Design review of an antibody Fv against a Chloroflexota cupin

The target was a cupin type-2 domain-containing protein from Chloroflexota.

Target sequence: MGVIHRLQSQEHGELRWEGVPVRAYGPENSRAKDATRQILIGNDEGAQNFHLRYFAVQPGGHTSLDQHAHDHGVYVLHGRARLRLGDEEHEVRAGDAIYIPGNEVHQFFALGDEAFGFLCVVPAKR

Starting Fv, numbered sequentially along each chain: VH: EVQLVQSGAEVKKPGESLKISCKGSGYNFEDYYVAWVRQMPGKGLEWMGMIEPFDGDDRYSPSFQGQVTISADKSITTAYLQWSSLKASDTAMYYCARVRLPTPAGLLYWGQGTLVTVSS VL: DIVMTQTPLSSPVTLGQPASISCRSSQSLLDVEKIQLLSWLQQRPGQPPRLLIYKASDRASGVPDRFSGSGAGTDFTLKISRVEAEDVGVYYCMQDLIVPYTFGGGTKVEIK

This is the structural model for those sequences.
Amino acid sequence: MGVIHRLQSQEHGELRWEGVPVRAYGPENSRAKDATRQILIGNDEGAQNFHLRYFAVQPGGHTSLDQHAHDHGVYVLHGRARLRLGDEEHEVRAGDAIYIPGNEVHQFFALGDEAFGFLCVVPAKR
Amino acid sequence: EVQLVQSGAEVKKPGESLKISCKGSGYNFEDYYVAWVRQMPGKGLEWMGMIEPFDGDDRYSPSFQGQVTISADKSITTAYLQWSSLKASDTAMYYCARVRLPTPAGLLYWGQGTLVTVSS
Amino acid sequence: DIVMTQTPLSSPVTLGQPASISCRSSQSLLDVEKIQLLSWLQQRPGQPPRLLIYKASDRASGVPDRFSGSGAGTDFTLKISRVEAEDVGVYYCMQDLIVPYTFGGGTKVEIK
């Protein structure tokens, strides 16, 4: 059976989907700052091959400094960020597609006064 | 109070499969990574990998990638470490630990350990 | 991978005297929030590891004040101001800046 999570609203620049919990990152569970995560398609939907996740980072916030064995496909939905990608830094913005290879160190830093939001596709765990 | 309780000691033969467990209680299980740490007899600590039970985000040390499977079942607040085919070199003590990833950071809560012995 | 090098390998100490353990990382452990992501663990004989120090210098709950951590960047030190019999065991530094997390090789503290 397919599953539809309808886009429901936008609050402080952060998108919300019906039936998808928002998980904030805070000082007790992450090295991110002012960031949230929504698992749009994942284990709860029975996804077999990939997960689709939405992340939002408020102005002045950032994601964790991350490195995974798997790769990431990222599509920026809104806002701008500085991206650390390996030893390089880039500015990325809405409409950009970003491939992060396996084991590539990465971290996003929200820029400006607009929330930074992106979709992230990763492999599912089999 | 926070507790991590591991499954009991195992004695196995090479080639057998094994799944050991780490049950967390006293906290919201899906909010924290659970790490697995190996200690071979007389040796130091080796970080094997960890999993965030919320979405199954797992990460492995390169030395253990493809050698073991780390998983979690958030409905019973339990993390697992699994081998499809044990080797004698897998004989070790295995610890689980709850990872608290920013401040105050570190591995504050540990399981009691699961001794795995693999011998012919 | 960040390589963590501990010295000495063994530290025999007279009761009541100080002990000092060094840990060096192959790269800086300072994160973007200016936190030193270095922890010290104690493993007493026959027991699981126990967190002593996190963020290079913060004592975990219940850890006596004779234990202190210092250092920044790539060079860190754990000190025991007056070694007691219960301090016998192996001490490990660990970095959790980036996966894979890595441990030092351990330092055995023993009473001579």

All structures here were computed rather than measured, so every effect on binding is a prediction.

Step 1. With heavy-chain Y33W and F54Y, the modelled interface was likely better than that of the starting design. In CDR-H2, F54 had rested against target R23, R37 and I39, and Y54 kept only the arginines. Position 33, in CDR-H1, made no lasting contact before or after, while light-chain I98 traded target V105 for D66. These contacts did not explain the gain or single out either mutation. Both were carried into the new parent.

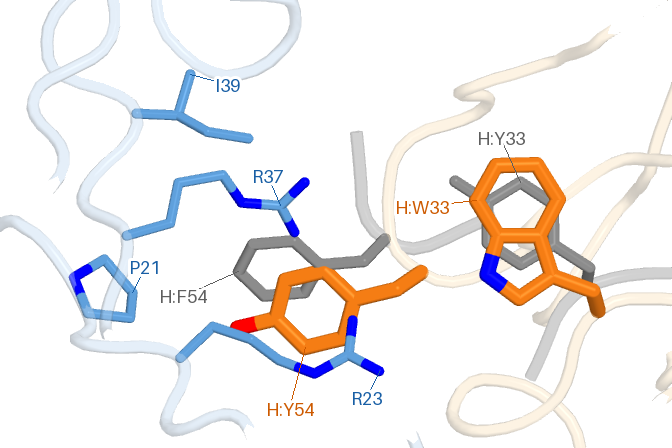
Heavy-chain F54Y and Y33W with target P21, R23, R37 and I39, showing old side chains in gray, new ones in orange and target residues in blue. The close-ups each come from a single predicted structure, whose polar contacts are dashed; the text follows the consensus of the predictions, so the two can differ.

Step 2. After heavy-chain P102G, the predicted interface was plausibly more stable. The CDR-H3 proline had lain against target loop residues P27, N29, S30 and R31, whereas glycine formed backbone-to-backbone hydrogen bonds with P27 and S30. Heavy-chain Y32, W33 and L101 also gained contacts with this loop, although heavy-chain D31 and light-chain E33 each lost a polar interaction. Proline is rigid and lacks an amide hydrogen, so glycine probably let the two backbones pair more closely. The mutation was kept.

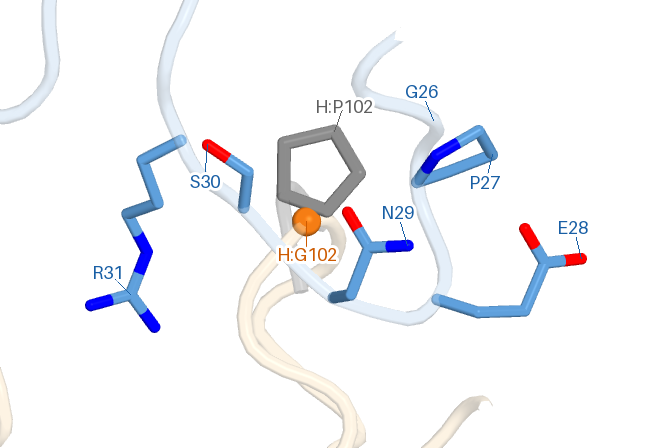
Heavy-chain P102G with target residues G26 to R31.

Step 3. Light-chain I98R was predicted to hurt binding. In CDR-L3, isoleucine had nestled against target L65, Q67 and V105. Arginine retained L65 and V105 but brought its positive charge near target R84, and the salt bridge from heavy-chain D57 to target R126 was among the contacts lost elsewhere. Repulsion beside a largely nonpolar patch was a reasonable explanation. The parent was retained.

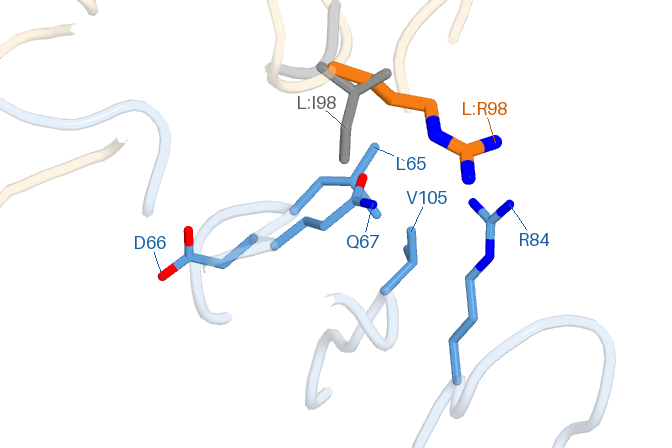
Light-chain I98R with target L65, D66, Q67, R84 and V105.

Step 4. For the binder carrying heavy-chain Y32R and light-chain I98Q, computed association was disfavored relative to the parent. Y32, in CDR-H1, had leaned on target E28, which arginine only grazed despite its complementary charge. Glutamine likewise made only glancing contact with the target patch that isoleucine had covered, and heavy-chain W33 lost its hydrogen bond to target N29. Looser packing at either site could have been responsible, and neither mutation was kept.

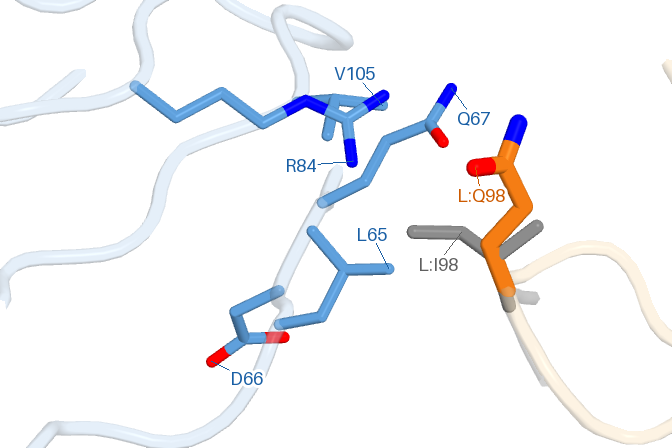
Light-chain I98Q with target L65, D66, Q67, R84 and V105.

Step 5. After heavy-chain L101Y, the binder showed a predicted gain in affinity over the parent. This CDR-H3 leucine had touched target N29 and S30, with backbone hydrogen bonds to E28 and R31. Tyrosine instead bonded through its backbone to target P27 and spread its packing across N29, S30 and R31. A flat ring may have covered this loop better than a branched side chain. The mutation joined the parent.

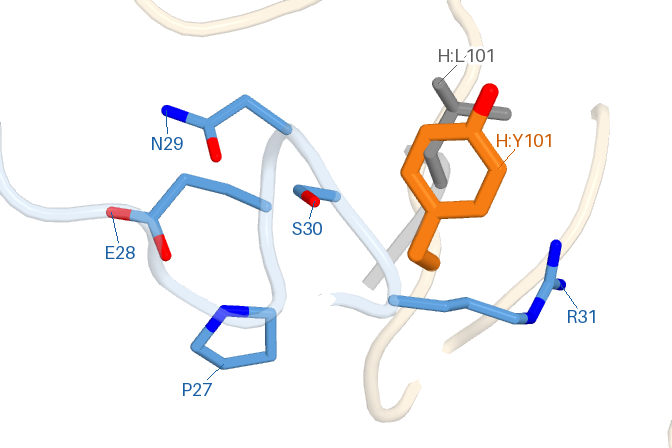
Heavy-chain L101Y with target residues P27 to R31.

Step 6. With heavy-chain R100D and light-chain V99A, the modelled interface likely improved on the parent's. Position 100, in CDR-H3, stayed peripheral, brushing target P27 and E28 before and P27 and R31 afterward. In CDR-L3, alanine gave up valine's packing against target Q67 but preserved the backbone hydrogen bond. Heavy-chain D31 regained a backbone hydrogen bond to target R23, and heavy-chain Y101 settled against target P27. Aspartate may have suited the nearby target R31, but neither mutation was tested alone. Both went forward.

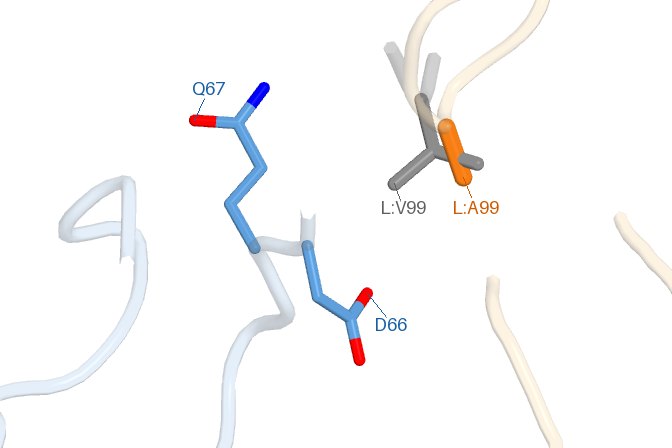
Light-chain V99A with target D66 and Q67.

Step 7. After heavy-chain Y101H, the predicted interface was plausibly as stable as before. Histidine reproduced tyrosine's contacts along the target loop and added hydrogen bonds to E28 and R31, while heavy-chain D31 lost its backbone bond to target R23. The tie suggested that a ring lying along the loop mattered more than extra polar contacts. The parent kept tyrosine.

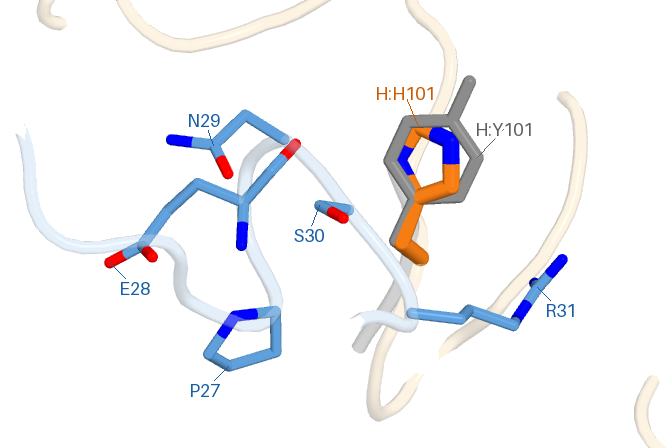
Heavy-chain Y101H with target residues P27 to R31.

Step 8. Heavy-chain E30Q neither helped nor hurt predicted binding. Both side chains at this CDR-H1 position only skimmed target R23, so removing the charge probably sacrificed little. Neighboring heavy-chain D31 came near the like-charged target E28 without an evident net penalty. The mutation was not adopted.

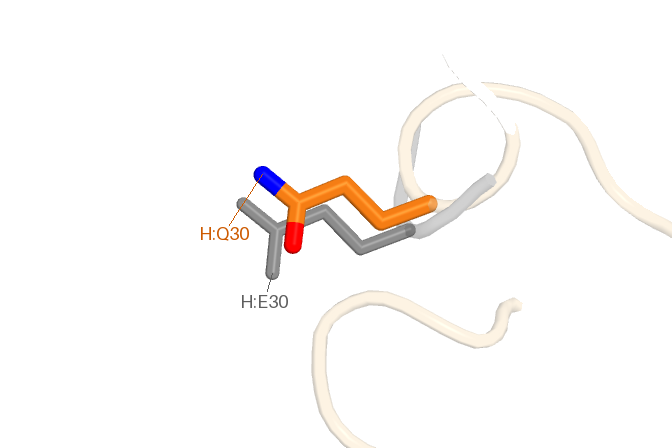
Heavy-chain E30Q, with no target residue near enough to be drawn.

Step 9. For the binder carrying light-chain A99G, computed association was on par with the parent. Alanine's backbone hydrogen bond to target Q67 gave way to a faint contact, which suggested that this bond contributed little. Alanine stayed in the parent.

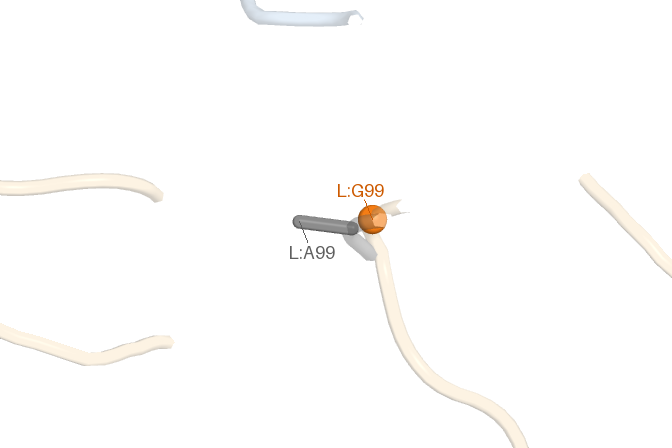
Light-chain A99G, with no target residue within drawing distance.

Step 10. After heavy-chain D57K and light-chain I98N, the binder showed a large predicted loss in affinity. In the parent, D57 in CDR-H2 had formed a salt bridge with target R53, and I98 had covered target L65, D66, Q67 and V105. The variant could not be placed reliably on the target, so its contacts were unknown. Reversing a charge opposite an arginine and making a nonpolar contact residue polar were both credible causes, but their shares could not be separated. Both mutations were dropped.

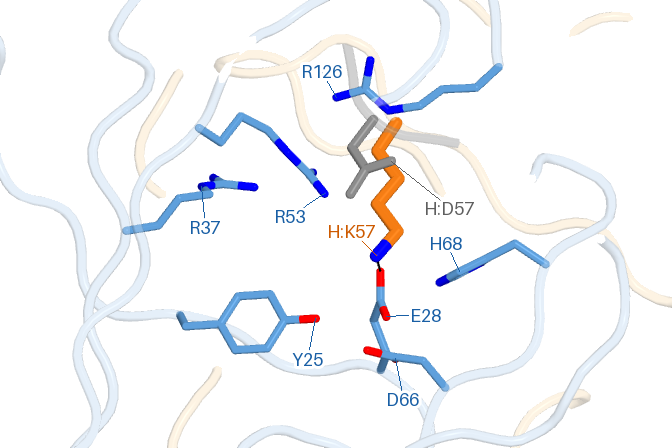
Heavy-chain D57K with target residues including R37, R53, D66 and R126.

Step 11. With heavy-chain D58I, the modelled interface was likely equal to the parent's. This CDR-H2 position exchanged contact with target K125 for R126, at the end of the target chain. Salt bridges were reshuffled: target R23 paired with heavy-chain E30 instead of E52, and heavy-chain D55 reached target R53. Backbone hydrogen bonds to target R23 and Q67 were lost. The changes apparently balanced out, and the parent stood.

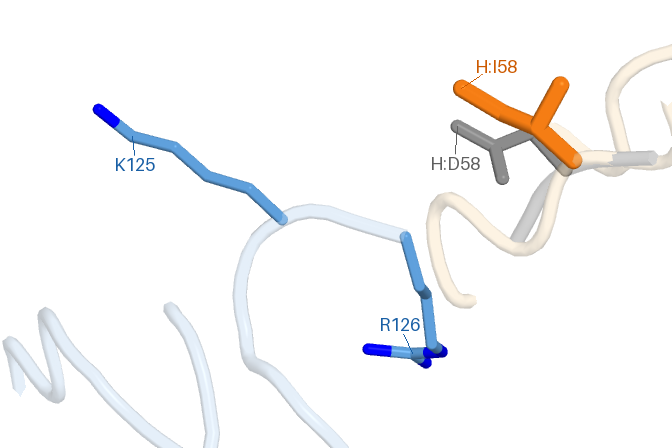
Heavy-chain D58I with target K125 and R126.

Step 12. After heavy-chain D58A, the predicted complex was about as stable as before. Alanine left target K125 and scarcely reached R126, and light-chain A99 again lost its bond to target Q67. Since aspartate, isoleucine and alanine fared alike, this side chain seemed to matter little. The parent was unchanged.

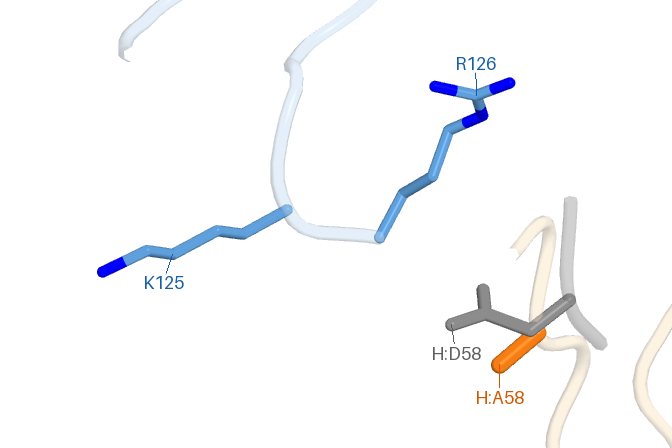
Heavy-chain D58A with target K125 and R126.

Step 13. Heavy-chain Y32W made no clear difference to computed binding. Tryptophan rested against target E28 as tyrosine had, and the larger ring found no new partner. Either aromatic appeared sufficient, and tyrosine was retained.

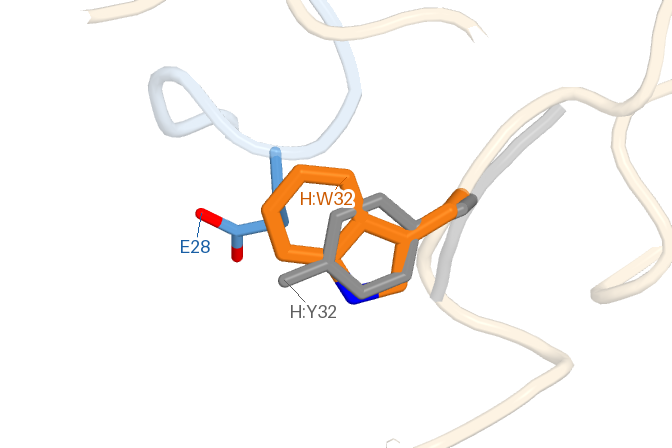
Heavy-chain Y32W with target E28.

Step 14. For the binder carrying heavy-chain E52S and light-chain D96Y, predicted association was strongly disfavored relative to the parent. E52, in CDR-H2, had formed salt bridges with target R23 and R37, while D96, in CDR-L3, had held target R31 through a salt bridge and a backbone hydrogen bond. Serine merely grazed target P27, and tyrosine found no lasting partner. The Fv shifted on the target, and heavy-chain D31 also lost its hold on target R23. The acids probably helped anchor the pose, though the paired change could not show which mattered more. Neither mutation was kept.

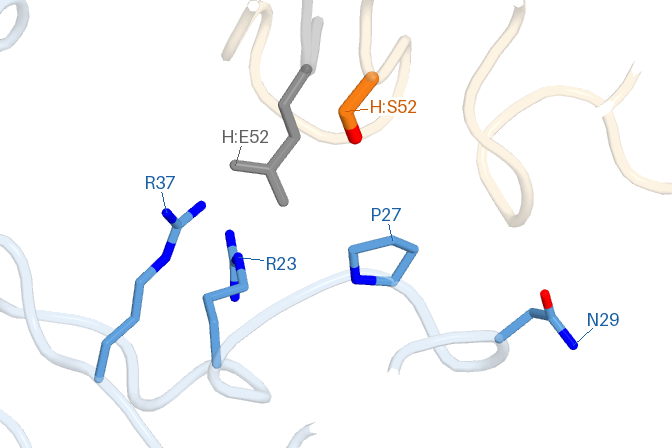
Heavy-chain E52S with target R23, P27, N29 and R37.

Step 15. After heavy-chain R59G, the binder was expected to lose affinity relative to the parent. The CDR-H2 arginine had formed a salt bridge with target D66 and lain against H68. Glycine kept neither contact, and light-chain A99 lost its bond to target Q67. Because that bond had seemed dispensable earlier, the missing arginine contacts were the likelier cause, perhaps with added backbone flexibility. The parent was retained.

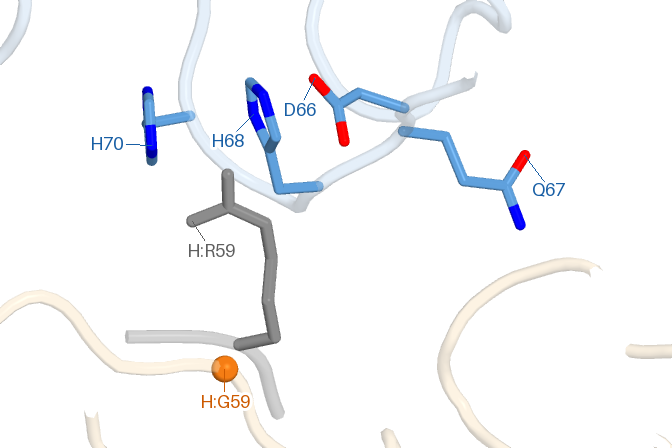
Heavy-chain R59G with target D66, Q67, H68 and H70.

The best design in the series was the parent established at step 6, carrying heavy-chain Y33W, F54Y, R100D, L101Y and P102G with light-chain V99A. Its predicted binding ranked far above that of the start, and its interface was modelled with confidence.

Final sequence: VH: EVQLVQSGAEVKKPGESLKISCKGSGYNFEDYWVAWVRQMPGKGLEWMGMIEPYDGDDRYSPSFQGQVTISADKSITTAYLQWSSLKASDTAMYYCARVDYGTPAGLLYWGQGTLVTVSS VL: DIVMTQTPLSSPVTLGQPASISCRSSQSLLDVEKIQLLSWLQQRPGQPPRLLIYKASDRASGVPDRFSGSGAGTDFTLKISRVEAEDVGVYYCMQDLIAPYTFGGGTKVEIK

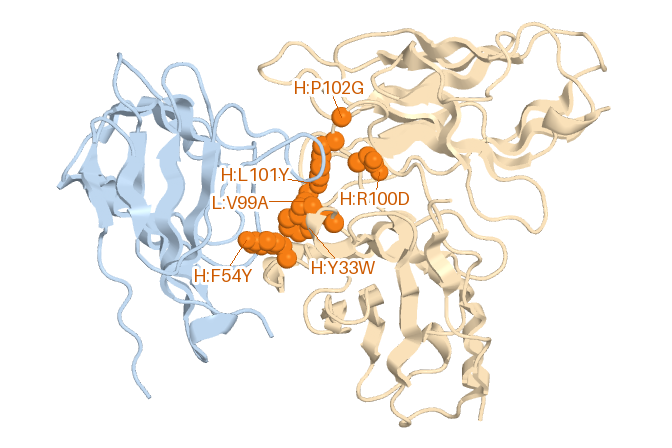
The whole final complex, with the target in pale blue, the binder in pale orange and side chains that differ from the start as orange spheres.

Overall, the predictions favored a binder that matched the target's charges. Acids at heavy-chain 31, 52, 55 and 57 faced target R23, R37 and R53, light-chain D96 held target R31, and heavy-chain R59 paired with target D66. Of these binder residues, only R59 was tested alone. The case for E52, D57 and D96 came from paired mutations, and that for D31 and D55 from contacts only.

Along the target loop from P27 to R31, the predictions favored glycine at heavy-chain 102 and a ring, tyrosine or histidine, at 101, while tyrosine and tryptophan served equally at heavy-chain 32. At light-chain 98, nonpolar isoleucine suited the patch around target L65 and V105. Heavy-chain 30 and 58 and light-chain 99 tolerated the single mutations tried without benefiting from them. The predictions argued against removing or reversing the paired charges, and against charged or polar residues at light-chain 98, most clearly arginine near target R84.